Engineer: The target is a bacterial RelE family toxin: MRIKWLRQALLDLDEVESYIARDNPVAAIGVVTKIVKMVSVLEKQPGLGRPGRVPGSKELVIPDTPFIVPYRVKDGLVQVLRVYHTSRRWPDNI

The starting binder is a nanobody, numbered sequentially along its chain: QVQLQESGGGLVQAGGSLRLSCAASGSISNIRLMGWYRQAPGKQRELLASIYGEVVIDYADSVKDRFTISRDNAKNTVYLQINSLKPEDTAVYYCNSARGLSGDAFTEYWGQGTQVTVSS

Backbone model:
Amino acid sequence: MRIKWLRQALLDLDEVESYIARDNPVAAIGVVTKIVKMVSVLEKQPGLGRPGRVPGSKELVIPDTPFIVPYRVKDGLVQVLRVYHTSRRWPDNI
Amino acid sequence: QVQLQESGGGLVQAGGSLRLSCAASGSISNIRLMGWYRQAPGKQRELLASIYGEVVIDYADSVKDRFTISRDNAKNTVYLQINSLKPEDTAVYYCNSARGLSGDAFTEYWGQGTQVTVSS
């Protein structure tokens, strides 16, 4: 099943890198790389995430990081919706 | 603050290849997320490929096996290798860069585009 990153999810990745790079630029690239690699697993295992806050959505928990990746399966695609820090509030209608 | 310049477009016969380039200038710290889009006449703009730093993120299904996005380590230049070209690939190809900001805000930069025309 193909993965499609929505634009806001790409922008969230950039914010994650910037957040971490302030204190540790090497770690920032490592975390972004880990997120992208973990999301790529959804191509063959779209059901891997836990049930999401919004009905019909799922969440991929990124190990050893405070980040989660909300996604959904729609139109035969895994749509990556956002990349969130676990302490942030989510909008109700992502 | 970030300027994007595409190059490498042109007229090519079906089955041919081109290498598109996007040179970014300005603040290097603002130039991590980059992507290639295209827009054919009468169609919506289509995301083709995205790269973050040197990490390839995604390809559109329509181009996955024919197009390759890459980045030069020494430069803020992103490439799109486009192979096995078809008349359907005729479009203006755009380079994009974007920066995520707090509160779901963003800054976005577009190049002026480079024309790719594929003849039979």

Where does it sit?

Analyst: Mainly against the target's helical residues R7, L10, L11, D14 and E17, and the strand carrying W5, using all three CDRs and some framework. These structures and binding outcomes are model predictions, and experiments might disagree.

Engineer: Round one is D104S in CDR3. D104 forms a salt bridge with target R82 but sits near the acidic D12. Would this compromise the binder's hold?

Analyst: Unlikely; the predicted hold tightens. S104 hydrogen-bonds to R82, perhaps easing repulsion from D12, though contacts also shift in CDR2. This becomes the parent sequence, which later mutations build on until something beats it.

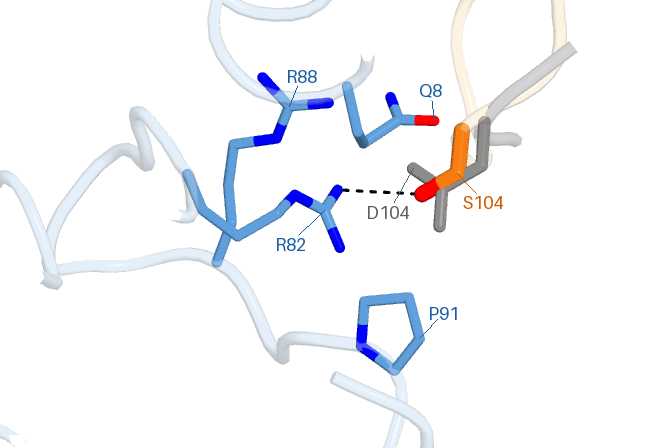
D104S with target Q8, R82, R88 and P91, showing the old side chain in gray, the new in orange and the target's residues in blue. Here and below, any dashes link polar atoms that lie close in one sampled model; the text goes by what most predictions agree on, which may be fewer bonds.

Engineer: Next is R99K/E108R in CDR3, where R99 pairs with target D14 and E108 with target R7. Does it make a better binder?

Analyst: No, a far worse one by prediction, with no reliable placement on the target. Arginine facing R7 plausibly turns attraction into repulsion, but the two mutations can't be separated here.

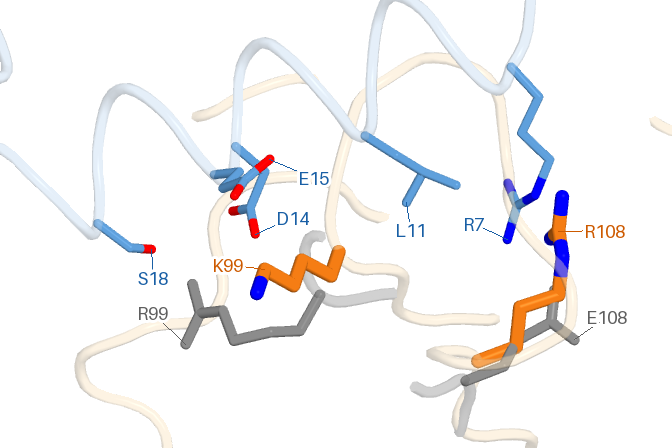
R99K/E108R overlaid on the parent's pose, with target R7, L11 and D14.

Engineer: D58Y replaces a CDR2 aspartate that forms a salt bridge with target R2. Better, worse or a tie?

Analyst: Predicted to be much worse, without a settled binding position. Tyrosine removes the charge and adds bulk, and either could matter.

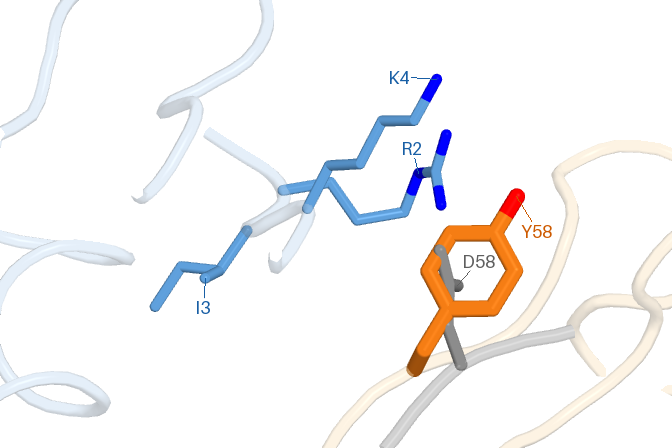
D58Y with target R2, I3 and K4.

Engineer: Would D58G, at that same partner of target R2, weaken the hold?

Analyst: Yes, severely in the model, which again finds no convincing pose. Since large and tiny replacements both lose, this basic stretch of the target probably favors aspartate itself.

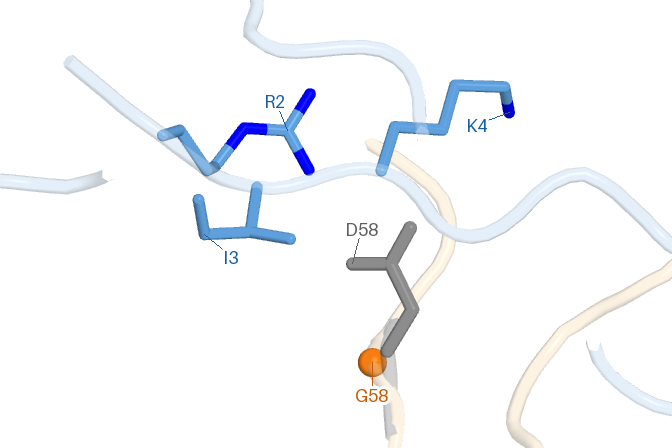
D58G overlaid on the parent's pose, with target R2, I3 and K4.

Engineer: In Y59F/G100D, CDR2's Y59 only grazes target R2, while the backbone of CDR3's G100 hydrogen-bonds to target D14. Is this a better binder?

Analyst: No, it's expected to be far worse, and its placement is uncertain. Aspartate near target D14 and E15 could repel them or strain the loop, though Y59F may contribute too.

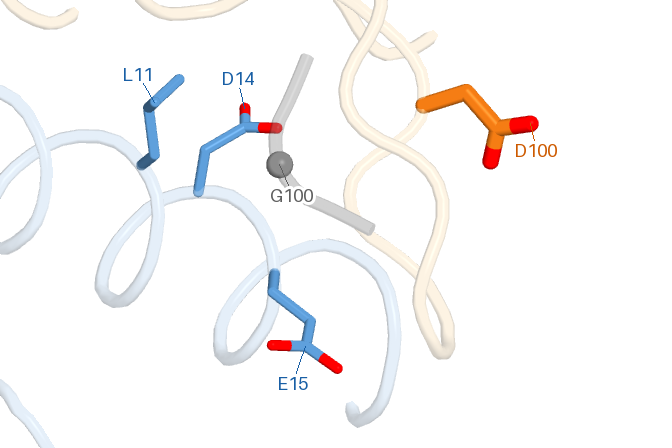
G100D overlaid on the parent's pose, with target L11, D14 and E15.

Engineer: How would you tag S102T? This CDR3 serine makes a backbone hydrogen bond to target E15.

Analyst: Worse, by a wide predicted margin. T102 scarcely reaches E15. Threonine's extra methyl may disfavor the loop shape that presents the backbone.

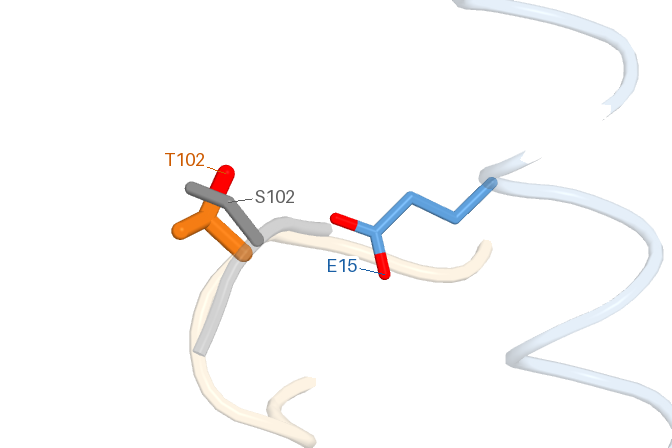
S102T with target E15.

Engineer: CDR1's R32 lies against target E17 and forms a salt bridge with it. Would R32G compromise the hold?

Analyst: Yes, the model expects a large loss and can't place the binder with confidence. Glycine gives up both packing and charge pairing, and may loosen the loop.

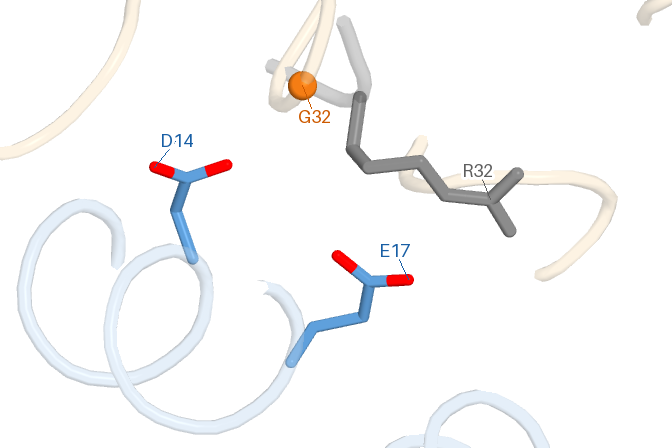
R32G with target D14 and E17.

Engineer: Does A98L improve the binder? This CDR3 alanine lightly brushes target R7, L11 and D14.

Analyst: No, it's predicted to be much worse, with no dependable pose. Those light contacts may reflect a space too tight for leucine.

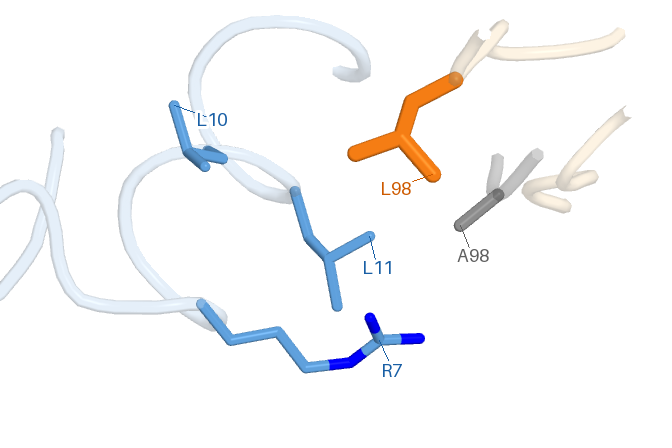
A98L with target R7, L10 and L11.

Engineer: Now R32G/Y52K. R32 pairs with target E17. CDR2's Y52 packs against target L13, D14, E17 and V32, and hydrogen-bonds to E17 and the L13 backbone. Which tag?

Analyst: Far worse, as modelled. The binder shifts, G32 hardly touches target D14, and K52 forms salt bridges with D14 and E17 but loses L13 and V32. The new charge pairs apparently don't compensate. R32G already loses badly alone, so lysine's own effect is unclear.

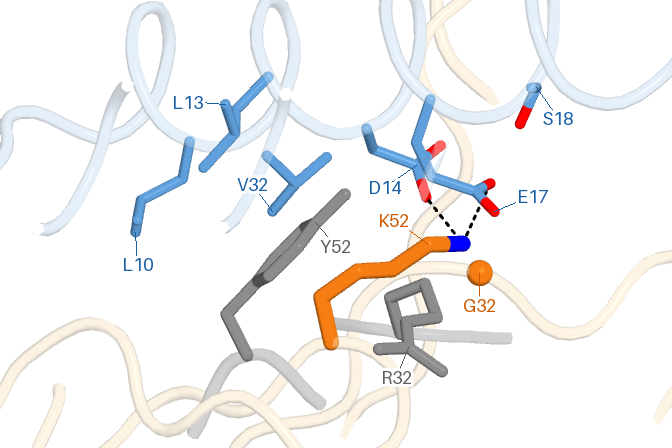
R32G/Y52K with target L13, D14, E17 and V32.

Engineer: Would Y52W, replacing that tyrosine against target L13, D14, E17 and V32, loosen the hold?

Analyst: Unlikely; the computed hold tightens. W52 keeps that packing, adds target L10, and hydrogen-bonds to D14 and the L10 backbone. The larger ring probably covers this partly hydrophobic patch better. Binder V56 takes over from I57 against target W5 and L10 and also reaches V36. Binder D58 loses its bridge to R2, so that particular pairing seems dispensable. Y52W joins the parent sequence.

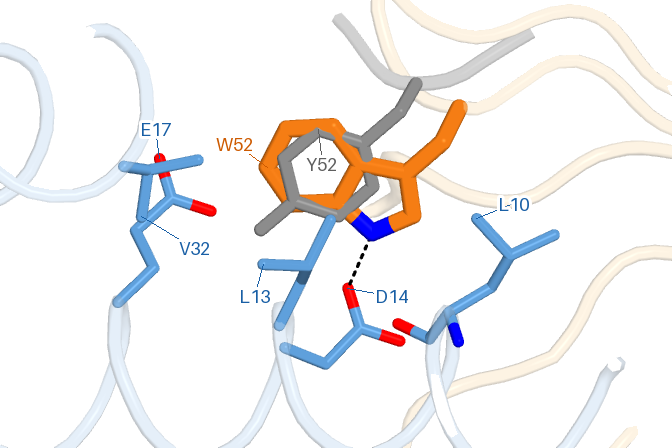
Y52W with target L10, L13, D14, E17 and V32.

Engineer: CDR2's E54 has no lasting contact with the target. Does E54L make a better binder?

Analyst: Yes, according to the prediction, and it carries forward. L54 has no lasting contact either. Binder K64 now rests against target R2, but the contacts don't really explain the gain.

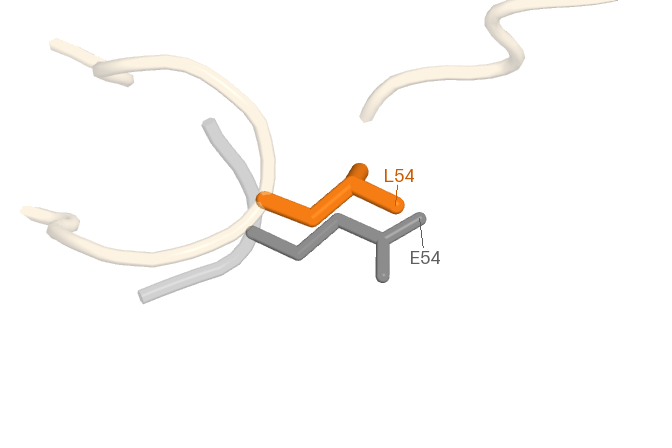
E54L, with no target residue close enough to draw.

Engineer: S104D restores the original aspartate where serine hydrogen-bonds to target R82. Better, worse or a tie?

Analyst: A predicted tie, so serine stays. D104 forms salt bridges with target R82 and R88, perhaps offset by nearby D12. Serine's earlier advantage seems to depend on the surrounding design.

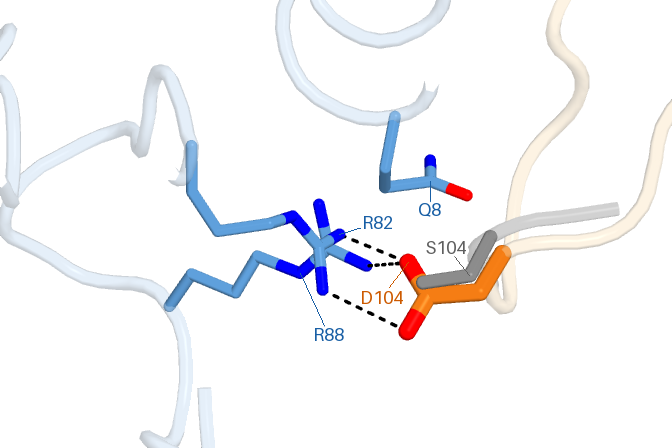
S104D with target Q8, R82 and R88.

Engineer: In this parent sequence, binder R99 only skims target L11 and D14. Would R99T compromise the hold?

Analyst: Yes, heavily in the prediction, leaving no trustworthy pose. Such faint contacts don't account for that. Arginine may supply useful positive charge near the acidic helix or support CDR3's shape.

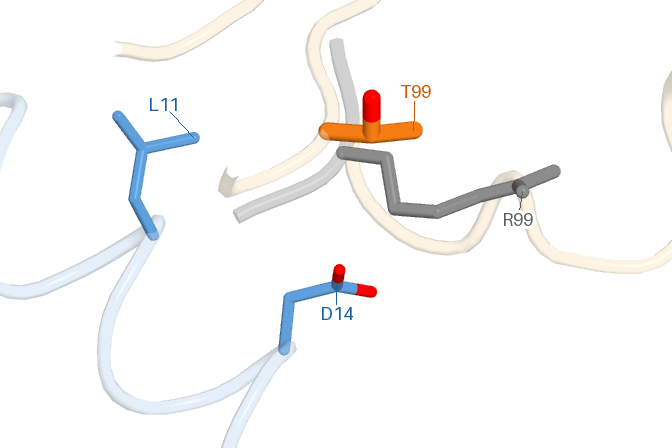
R99T with target L11 and D14.

Engineer: Take V55I/S104D. CDR2's V55 packs against target V36, and S104 hydrogen-bonds to target R82. Is the binder better?

Analyst: Yes, it's predicted to be, and both mutations enter the parent sequence. I55 still meets V36, while D104 pairs with R82 and R88 near D12. Since S104D alone ties, the gain probably comes from isoleucine fitting the hydrophobic surface more fully.

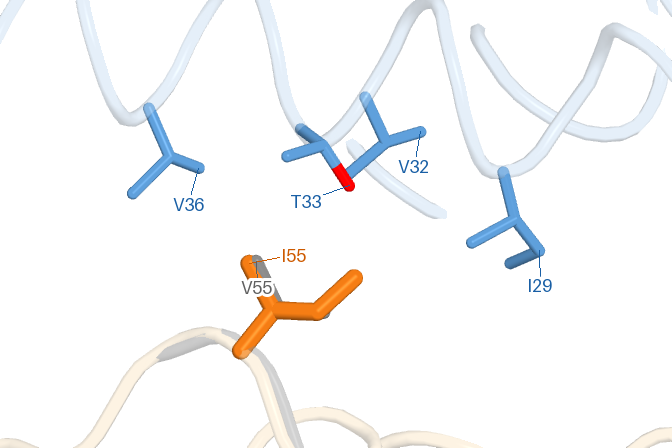
V55I with target I29, V32, T33 and V36.

Engineer: What tag does L101I get? This CDR3 leucine makes only glancing contact with target E15.

Analyst: A tie in the model, so leucine stays. Isoleucine's contact is just as faint, which suggests the target hardly distinguishes them.

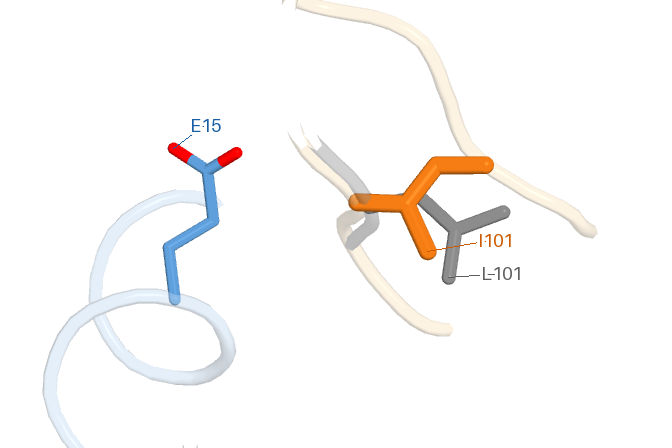
L101I with target E15.

Engineer: Binder E108 forms a salt bridge with target R7. Would E108F weaken the hold?

Analyst: Yes, a large loss is expected. F108 hardly contacts R7, although binder W52 gains packing against target E17. Both replacements tried at 108 remove the acid, so its pairing with R7 probably matters.

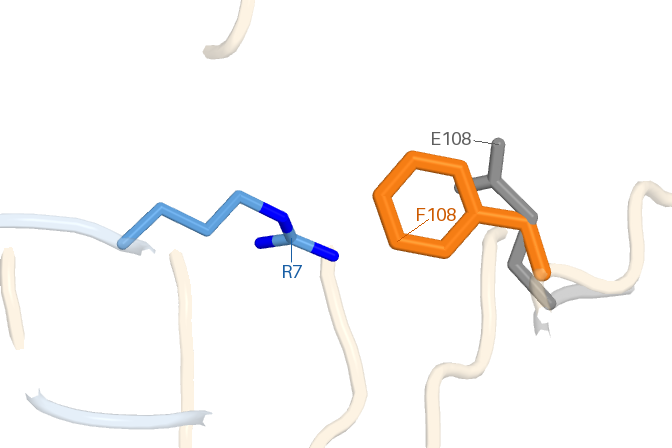
E108F with target R7.

Engineer: Which design is best overall?

Analyst: The one carrying Y52W/E54L/V55I, with position 104 back at aspartate: QVQLQESGGGLVQAGGSLRLSCAASGSISNIRLMGWYRQAPGKQRELLASIWGLIVIDYADSVKDRFTISRDNAKNTVYLQINSLKPEDTAVYYCNSARGLSGDAFTEYWGQGTQVTVSS

It is predicted to bind far better than the starting nanobody, and its modelled interface is confident.

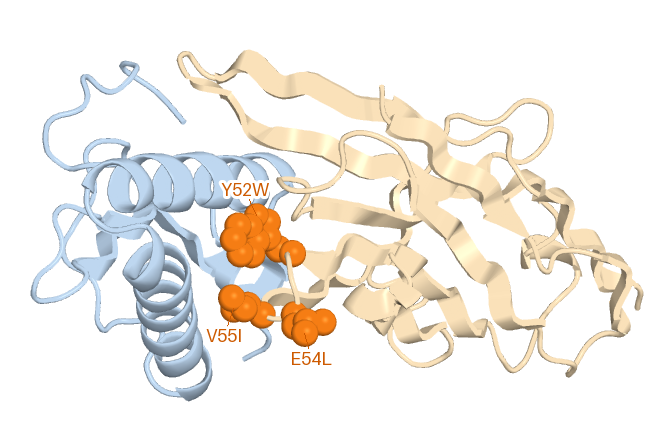
The final complex, with the target in pale blue, the binder in pale orange and side chains that differ from the start as orange spheres.

Engineer: So what does this target want from a binder?

Analyst: The predictions favor a hydrophobic core contact ringed by matched charges. Binder W52 puts a large aromatic ring with a hydrogen-bond donor against target L10, L13, I29 and V32. Binder I55 and V56 cover target V36, with V56 also on W5 and L10, while binder L33 and F106 meet target L11. Leucine is favored over glutamate at binder position 54, for unclear reasons.

The target's acidic D14 and E17 suit arginines: in the final design binder R32 pairs with E17, and R99 with both. Its basic residues suit acids, with binder E108 at R7, D58 at K4 and D61 at R2. Binder Y37 and N96 add hydrogen bonds to R7, and the backbones of binder G100 and S102 bond to target D14 and E15.

The predictions argue against removing the charges at binder positions 32, 58, 99 and 108, enlarging A98 or branching S102. An acid at 100 is suspect too, though it appears only alongside another mutation. There is more freedom at 101, for leucine or isoleucine, and at 104, for serine or aspartate.